The binder covers a broad surface of its target, a putative phosphothreonine lyase domain-containing protein from Tenacibaculum. Part of that surface is made of strands bearing aromatic residues and lysines, with loops at their edges, and part is a helical region rich in leucine, phenylalanine and tyrosine. All structures and binding effects here are computed, not measured.

Target sequence: MSPDQKSPSKVNDDYWIYAFNEKDNYTLKRGNSGKWMIFEHISGIDAVWFTIRESVINGQLGNSAKVSTAKTNKNALDPDYKVICIYTANFDNKEDVERIEKNIRALGINHKLIYKLDKDIGKYESKGYKNLAATFSYSEAYFNVLKKLKENSFNKHVSLIEKDHHGKPLFKFIKLNLNDTELNIEKRKLIRLGFQIKHQEKLNNNCFYFSE

Starting minibinder, 93 residues: SERKLSFDEIEAILQSDFPDVDDSFFTLLLYSSHDEFLEYFEKLMGEAKADQMRNLLSEVDFDNMTESGLRRFIRLLAHILYRPDDDWGYGPR

This is the structural model for those sequences.
Amino acid sequence: MSPDQKSPSKVNDDYWIYAFNEKDNYTLKRGNSGKWMIFEHISGIDAVWFTIRESVINGQLGNSAKVSTAKTNKNALDPDYKVICIYTANFDNKEDVERIEKNIRALGINHKLIYKLDKDIGKYESKGYKNLAATFSYSEAYFNVLKKLKENSFNKHVSLIEKDHHGKPLFKFIKLNLNDTELNIEKRKLIRLGFQIKHQEKLNNNCFYFSE
Amino acid sequence: SERKLSFDEIEAILQSDFPDVDDSFFTLLLYSSHDEFLEYFEKLMGEAKADQMRNLLSEVDFDNMTESGLRRFIRLLAHILYRPDDDWGYGPR
Repeated sequence: MSPDQKSPSKVNDDYWIYAFNEKDNYTLKRGNSGKWMIFEHISGIDAVWFTIRESVINGQLGNSAKVSTAKTNKNALDPDYKVICIYTANFDNKEDVERIEKNIRALGINHKLIYKLDKDIGKYESKGYKNLAATFSYSEAYFNVLKKLKENSFNKHVSLIEKDHHGKPLFKFIKLNLNDTELNIEKRKLIRLGFQIKHQEKLNNNCFYFSE
Repeated sequence: SERKLSFDEIEAILQSDFPDVDDSFFTLLLYSSHDEFLEYFEKLMGEAKADQMRNLLSEVDFDNMTESGLRRFIRLLAHILYRPDDDWGYGPR
């Protein structure tokens, strides 16, 4: 689908809207990134954002930008003021940082520009990204069950109810608009794969529980 | 017309583009329910990033993923993983 041209002042279900350079096939890497920041009242933020967005998309600034939305954020000093972050790839590349600043001004944007480093990239980096598996309680056996369900096209109709139900994960199958015959076909497929069908609630013919 | 990527291809590309992220993160991302993944992700990254991730996952269908769709997903995921979530704390002064 097409990139969404959402107005920041109208978005209440996301903290940020993003724009990416579409003239270059880049991927963001960990590094010395920083950003130019523009603050503007919510009543004027959409116009400033759309100007920045078009320049980023066309490769005329850095590789990405973001804008805060109308969604309430308890960390905002003034909830009526929104921020645009215009990213630079490497804060040590002063020519590039200055080029981006000049190109922002060339768009007719006369706001105060504040430059901020991305030295602290959040809890993931500082909390030991190198061993996410050590913070997971999932086993290799569990991952094999998830892959088996996906390989047999159950993944969109199954949710985990309980990680440890008598030593095994408990799942719920749900698929709307099945008659009893079709539901029993699904049960038999799971039984053939080695699963056990658990007690089904009598008031709901669209679902059943199962485990390994 | 772009072909659809297999889950093996998606996983390999994600691992290649995020070499500092453990492989089990991507296994859980691709093979668990979104609710299960988001519960884990919130504990790891906090509520604000989990909300961003929820919205990203609501727009993606890995069963019908193309290379261009995956590149957009990677760009958004990299921002969620590698950018701070407190930038709006610097208001005008």

Edits are always to the binder. Each design is built from and compared with the reference, the best design so far, initially the starting sequence.

## Design 1: M45→Y + G89→M

M45→Y + G89→M is likely a wash. In helix 3, M45 rests on target Y124, whereas tyrosine only grazes target E125. The new loop methionine settles against target N75, which glycine merely brushes. Binder Y82 gains a contact while F25 and E36 lose some, so the changes may cancel. Neither edit is kept.

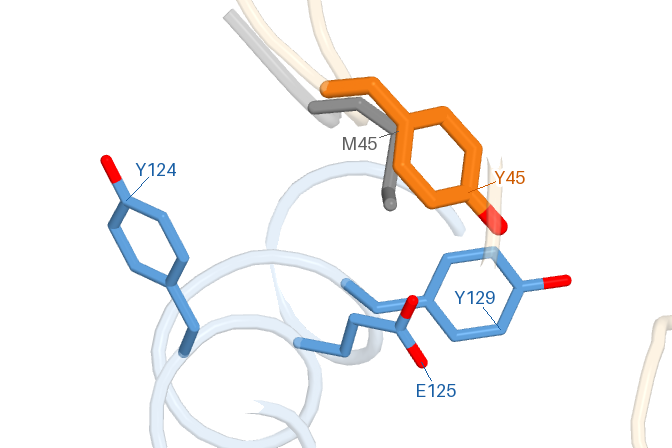
M45→Y, with the old side chain gray, the new one orange, and target Y124, E125 and Y129 blue. Each close-up shows one of several predicted models, with close polar atoms joined by dashes; some don't hold up in repeat predictions, and the text doesn't count them.

## Design 2: Y31→L

On this prediction, Y31→L would leave binding about the same. From helix 2, tyrosine lies against target L146, K147 and K150. Leucine trades K147 for N155 and holds the others, suggesting that a ring is optional. The reference stands.

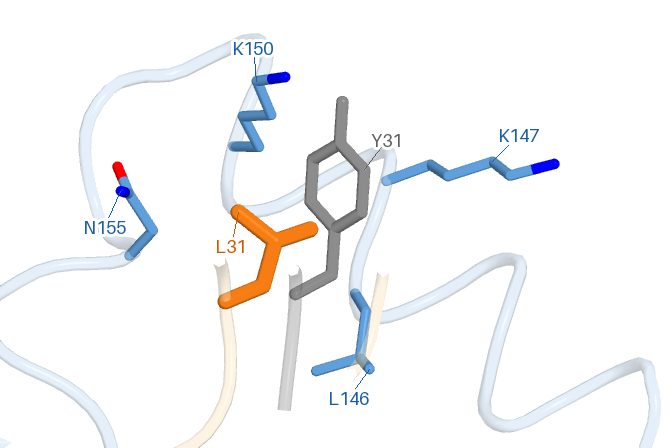
Y31→L beside target L146, K147, K150 and N155.

## Design 3: Y31→F

If Y31→F were made, binding would probably be unaffected. Phenylalanine retains target L146, K147 and K150, although binder W88 slips off target N75. Position 31 seems to work through nonpolar surface, with little help from the hydroxyl. Y31 stays.

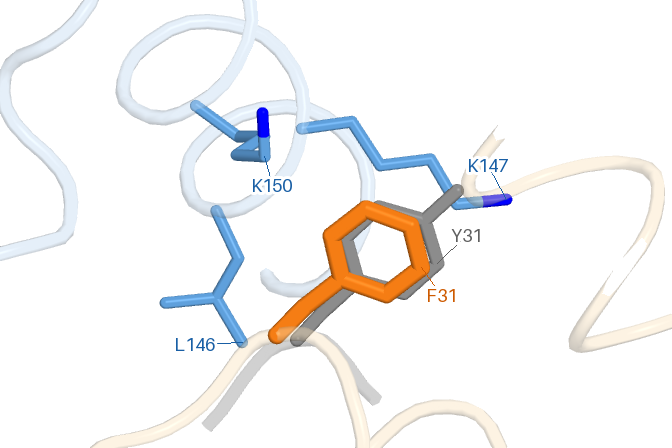
Y31→F beside target L146, K147 and K150.

## Design 4: G91→K

All told, the G91→K variant is predicted to bind no differently, and is dropped. The loop glycine skims target F39 and L77, while lysine finds no lasting partner. Binder Y90 also leaves target M37 and K116, apparently at little cost.

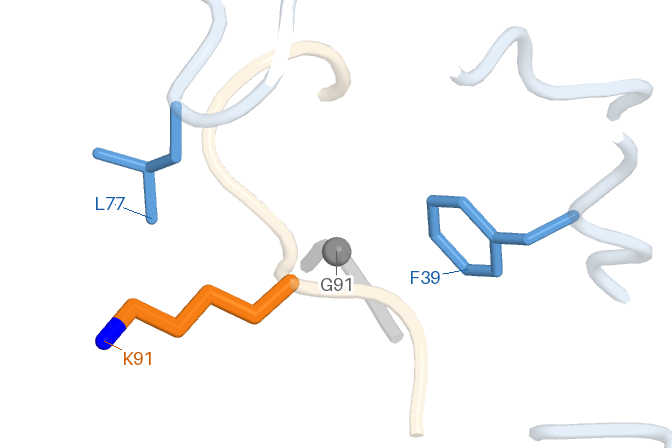
G91→K with target F39 and L77.

## Design 5: P92→N

P92→N is likely neutral. Proline sits against target F39 and Y81, but the polar asparagine only brushes L77, and binder Y90 again loses target M37 and K116. The tip of the binder's tail may therefore contribute little. P92 remains.

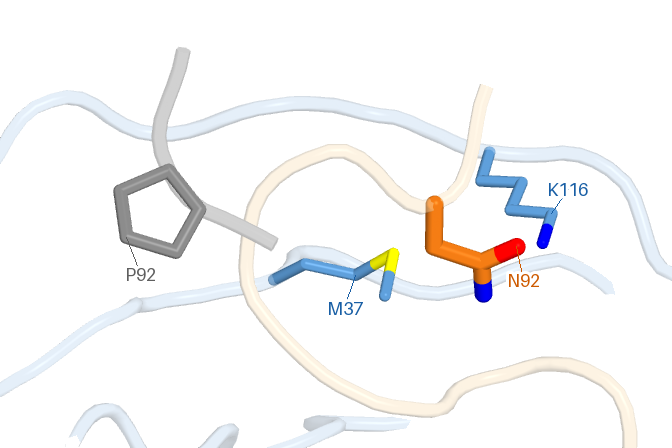
P92→N with target M37 and K116, the old binder laid onto the new pose.

## Design 6: D17→N

By this calculation, D17→N would make binding no different. Both side chains touch target T27 from helix 1, and the amide adds a hydrogen bond to it. That bond may simply replace one to water. The edit is not kept.

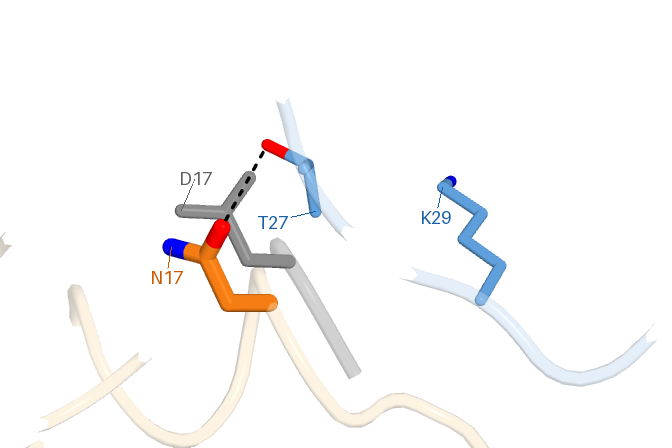
D17→N near target T27 and K29.

## Design 7: R71→T + Y90→I

With R71→T + Y90→I, binding would probably be unchanged. R71, in helix 5, scarcely reaches target N25 and T27, and the shorter threonine has no steady partner. In the tail, isoleucine keeps target F39 but gives up M37 and K116, which again look dispensable. The reference holds.

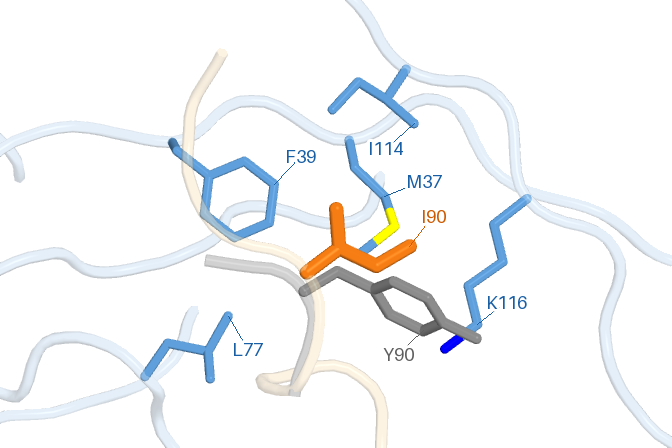
Y90→I among target M37, F39, L77, I114 and K116.

## Design 8: Y82→I

Overall, the Y82→I variant is expected to bind about as well as the reference, which stays. At the end of helix 5, tyrosine leans on target R30, whereas isoleucine meets target L28 and I121. One packing arrangement seems to substitute for another.

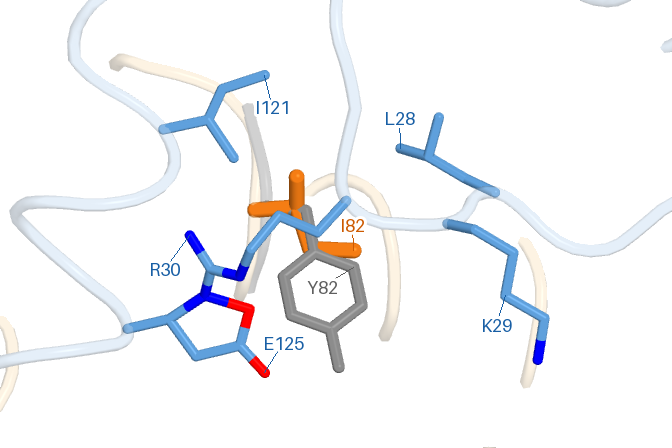
Y82→I with target L28, K29, R30, I121 and E125.

## Design 9: R75→I + R83→P

R75→I + R83→P is likely a major setback. In the reference, R75 of helix 5 lies on target F20 and Y26 and hydrogen-bonds to the backbone of N21 and D24. Binder loop residue R83 touches target L28 and Y87, hydrogen-bonds to S33 and forms a salt bridge with D118.

The variant cannot be placed reliably on the target and is discarded. Neither new side chain can supply those polar bonds, and proline restricts the backbone, but the blame cannot be divided between the edits.

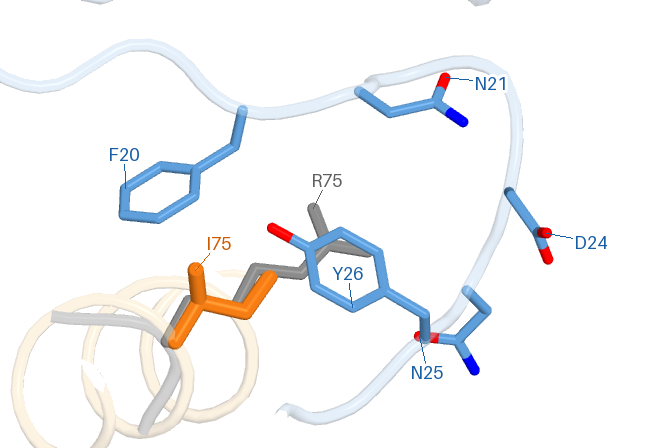
R75→I, laid onto the earlier design's pose, with target F20, N21, D24, N25 and Y26.

## Design 10: N64→F

As modelled, N64→F would make no real difference to binding. The loop asparagine has no stable target contact, and the ring only grazes target K156, probably burying too little to matter. Binder Y90 loses target K116. N64 is retained.

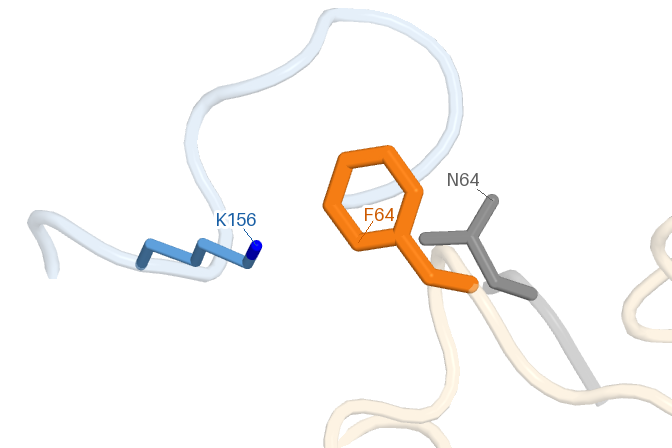
N64→F near target K156.

## Design 11: Y40→F

If Y40→F were made, binding would probably be greatly improved. Either ring, in helix 3, rests on target F136, so that contact alone does not explain the gain. Elsewhere, binder D20 picks up target R30 and G128 and a backbone hydrogen bond with Y129. Binder E36 loses its bond to target Y138, and binder L44 leaves target L132.

Burying a hydroxyl without a partner is costly, so removing it may let the binder settle better against this nonpolar patch. This design becomes the reference.

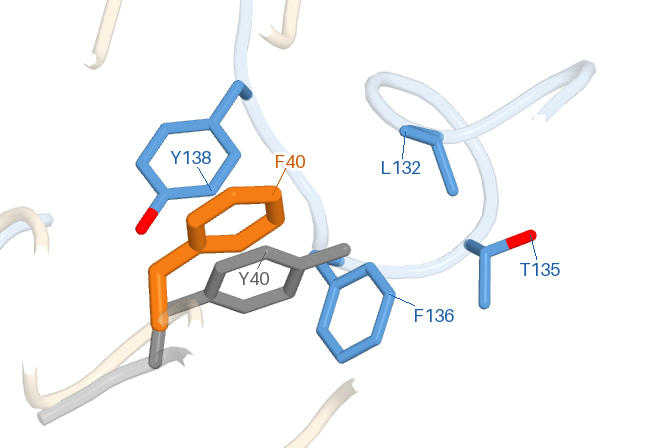
Y40→F with target L132, T135, F136 and Y138.

## Design 12: R83→T

All told, the R83→T variant is predicted to bind more strongly. Threonine keeps target Y87 but gives up arginine's contacts with target L28, S33 and D118. Binder I74 gains target T27, while binder D20 loses its packing and binder R75 loses a salt bridge to target E22. These changes, mostly losses, do not explain the result, though a short side chain may cost less to immobilize. T83 joins F40 in the reference.

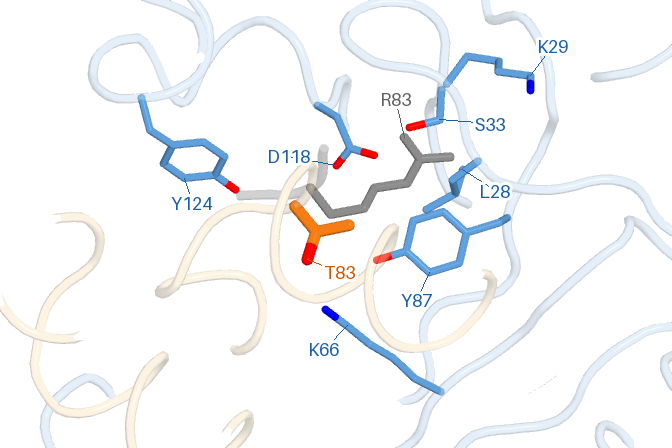
R83→T among target L28, S33, K66, Y87 and D118.

## Design 13: A48→I + W88→F

A48→I + W88→F is likely an improvement. In helix 4, isoleucine presses on target Y15, which alanine hardly reaches. In the tail, phenylalanine retains target Y15, W16, N73 and N75, exchanges A76 for S68, and loses tryptophan's hydrogen bond to N73. Binder Q52 and L81 gain target Y18 and Y124 respectively, while binder V21 and D22 lose contacts.

Fuller packing around target Y15 is a plausible cause, but neither edit is tested alone. Both enter the reference.

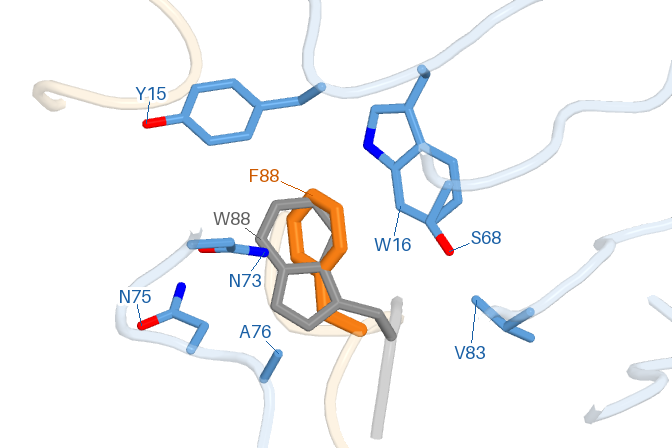
W88→F among target Y15, W16, S68, N73, N75 and A76.

## Design 14: E47→I

On this prediction, E47→I would make binding far weaker. The helix 4 glutamate forms a salt bridge with target K74, which isoleucine cannot do, and the variant has no dependable bound arrangement. The charge pair may help orient the binder. E47 stays.

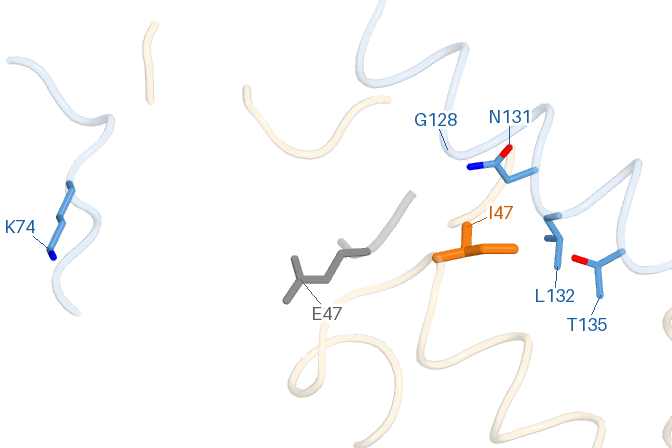
E47→I with target K74, G128, N131, L132 and T135.

## Design 15: L81→G

If L81→G were made, binding would probably be compromised. Leucine, in helix 5, both packs against target Y124 and hydrogen-bonds to it through the backbone. Glycine keeps only a backbone bond, and binder L44 loses target Y124 and Y129. Lost packing and a floppier helix may outweigh new contacts at binder Q52, T83 and D87. The reference keeps L81.

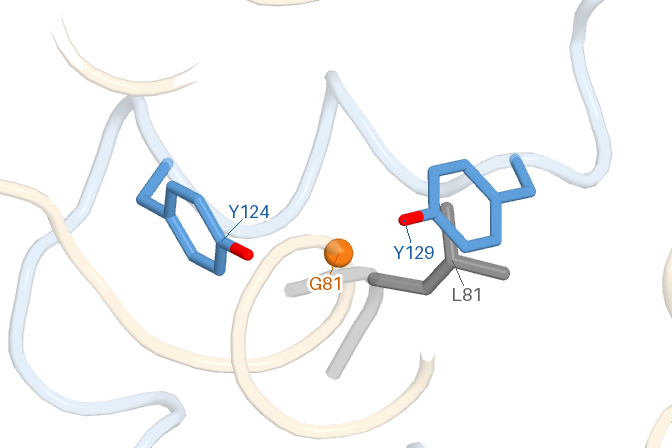
L81→G beside target Y124 and Y129.

## Design 16: F88→A

On balance, the F88→A variant is computed to bind no differently. Alanine touches only target W16 and A76, giving up Y15, S68, N73 and N75. Binder L81 loses its packing on target Y124, but binder P19, V21 and D22 gain contacts around target Y129 and K130. Either the ring adds little or these gains compensate. F88 remains.

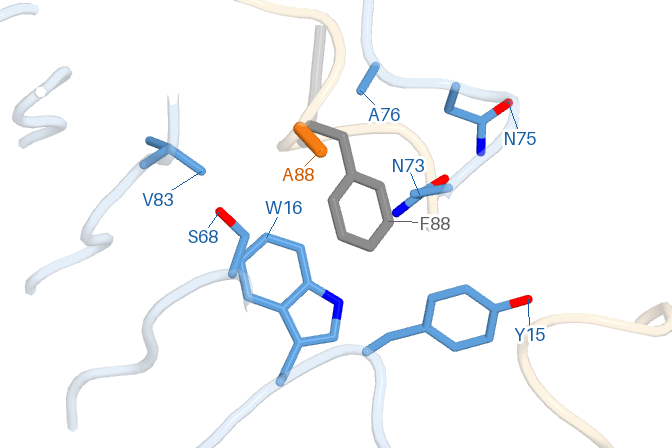
F88→A among target Y15, W16, S68, N73, N75 and A76.

## Design 17: F40→Y

F40→Y is likely a setback. In the current reference, phenylalanine nestles among target Y129, L132, A133, F136 and Y138. Tyrosine holds only F136, and binder L81 stops packing against target Y124. This reversal supports the inference that the patch disfavors a hydroxyl, and F40 is kept.

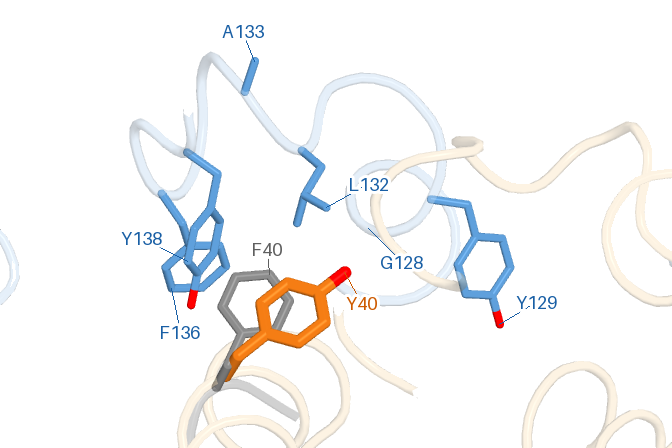
F40→Y with target Y129, L132, A133, F136 and Y138.

## Design 18: L44→S

As modelled, L44→S would make binding weaker. One helical turn from binder F40, leucine fits against target Y124, Y129 and L132. Serine only skims target Y124, L132 and F136, and is presumably too small and polar to fill the space. Binder M45 and L81 pick up target Y129, but L81 loses its packing on Y124. The edit is dropped.

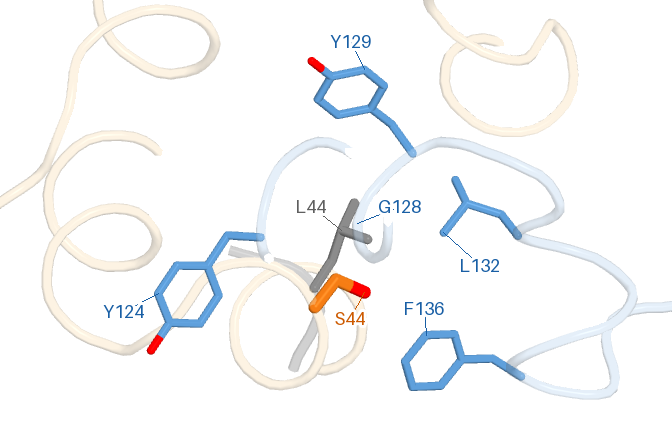
L44→S with target Y124, G128, Y129, L132 and F136.

## What the target asks of a binder

The best design overall is design 13, carrying Y40→F + A48→I + R83→T + W88→F. It is predicted to bind far better than the start, with a confidently modelled interface.

Final sequence: SERKLSFDEIEAILQSDFPDVDDSFFTLLLYSSHDEFLEFFEKLMGEIKADQMRNLLSEVDFDNMTESGLRRFIRLLAHILYTPDDDFGYGPR

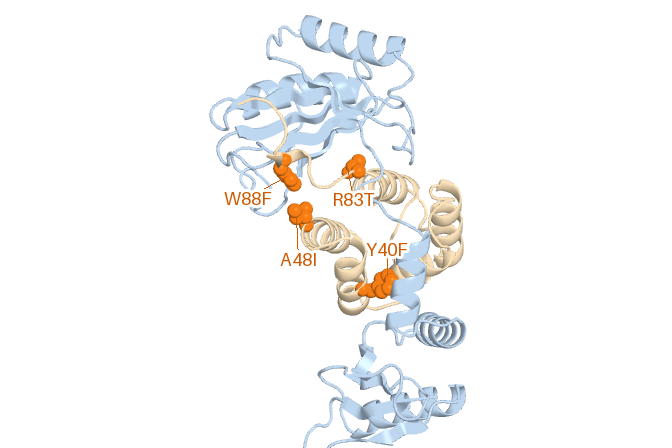
The final complex, with the target pale blue, the binder pale orange, and side chains that differ from the start as orange spheres.

The predictions favor a nonpolar cluster facing target Y124, Y129, L132 and F136: phenylalanine at binder position 40, with leucines at 44 and 81. They prefer threonine to arginine at 83, against target Y87, and support binder I48 and F88 as a pair near target Y15.

They also favor keeping binder E47 opposite target K74 and, less certainly, binder R75 against target F20 and the adjoining loop. Binder H79 among the target's aromatic strand residues, and binder D87 among its lysines, look important but are untested.

Binder positions 17, 31, 64, 82 and 89 to 92 tolerate the edits tried without predicted benefit, and 88 accepts alanine. The changes to avoid, on these predictions, are a hydroxyl on the ring at 40, serine at 44, glycine at 81, isoleucine in place of the charge at 47, and isoleucine at 75 combined with proline at 83.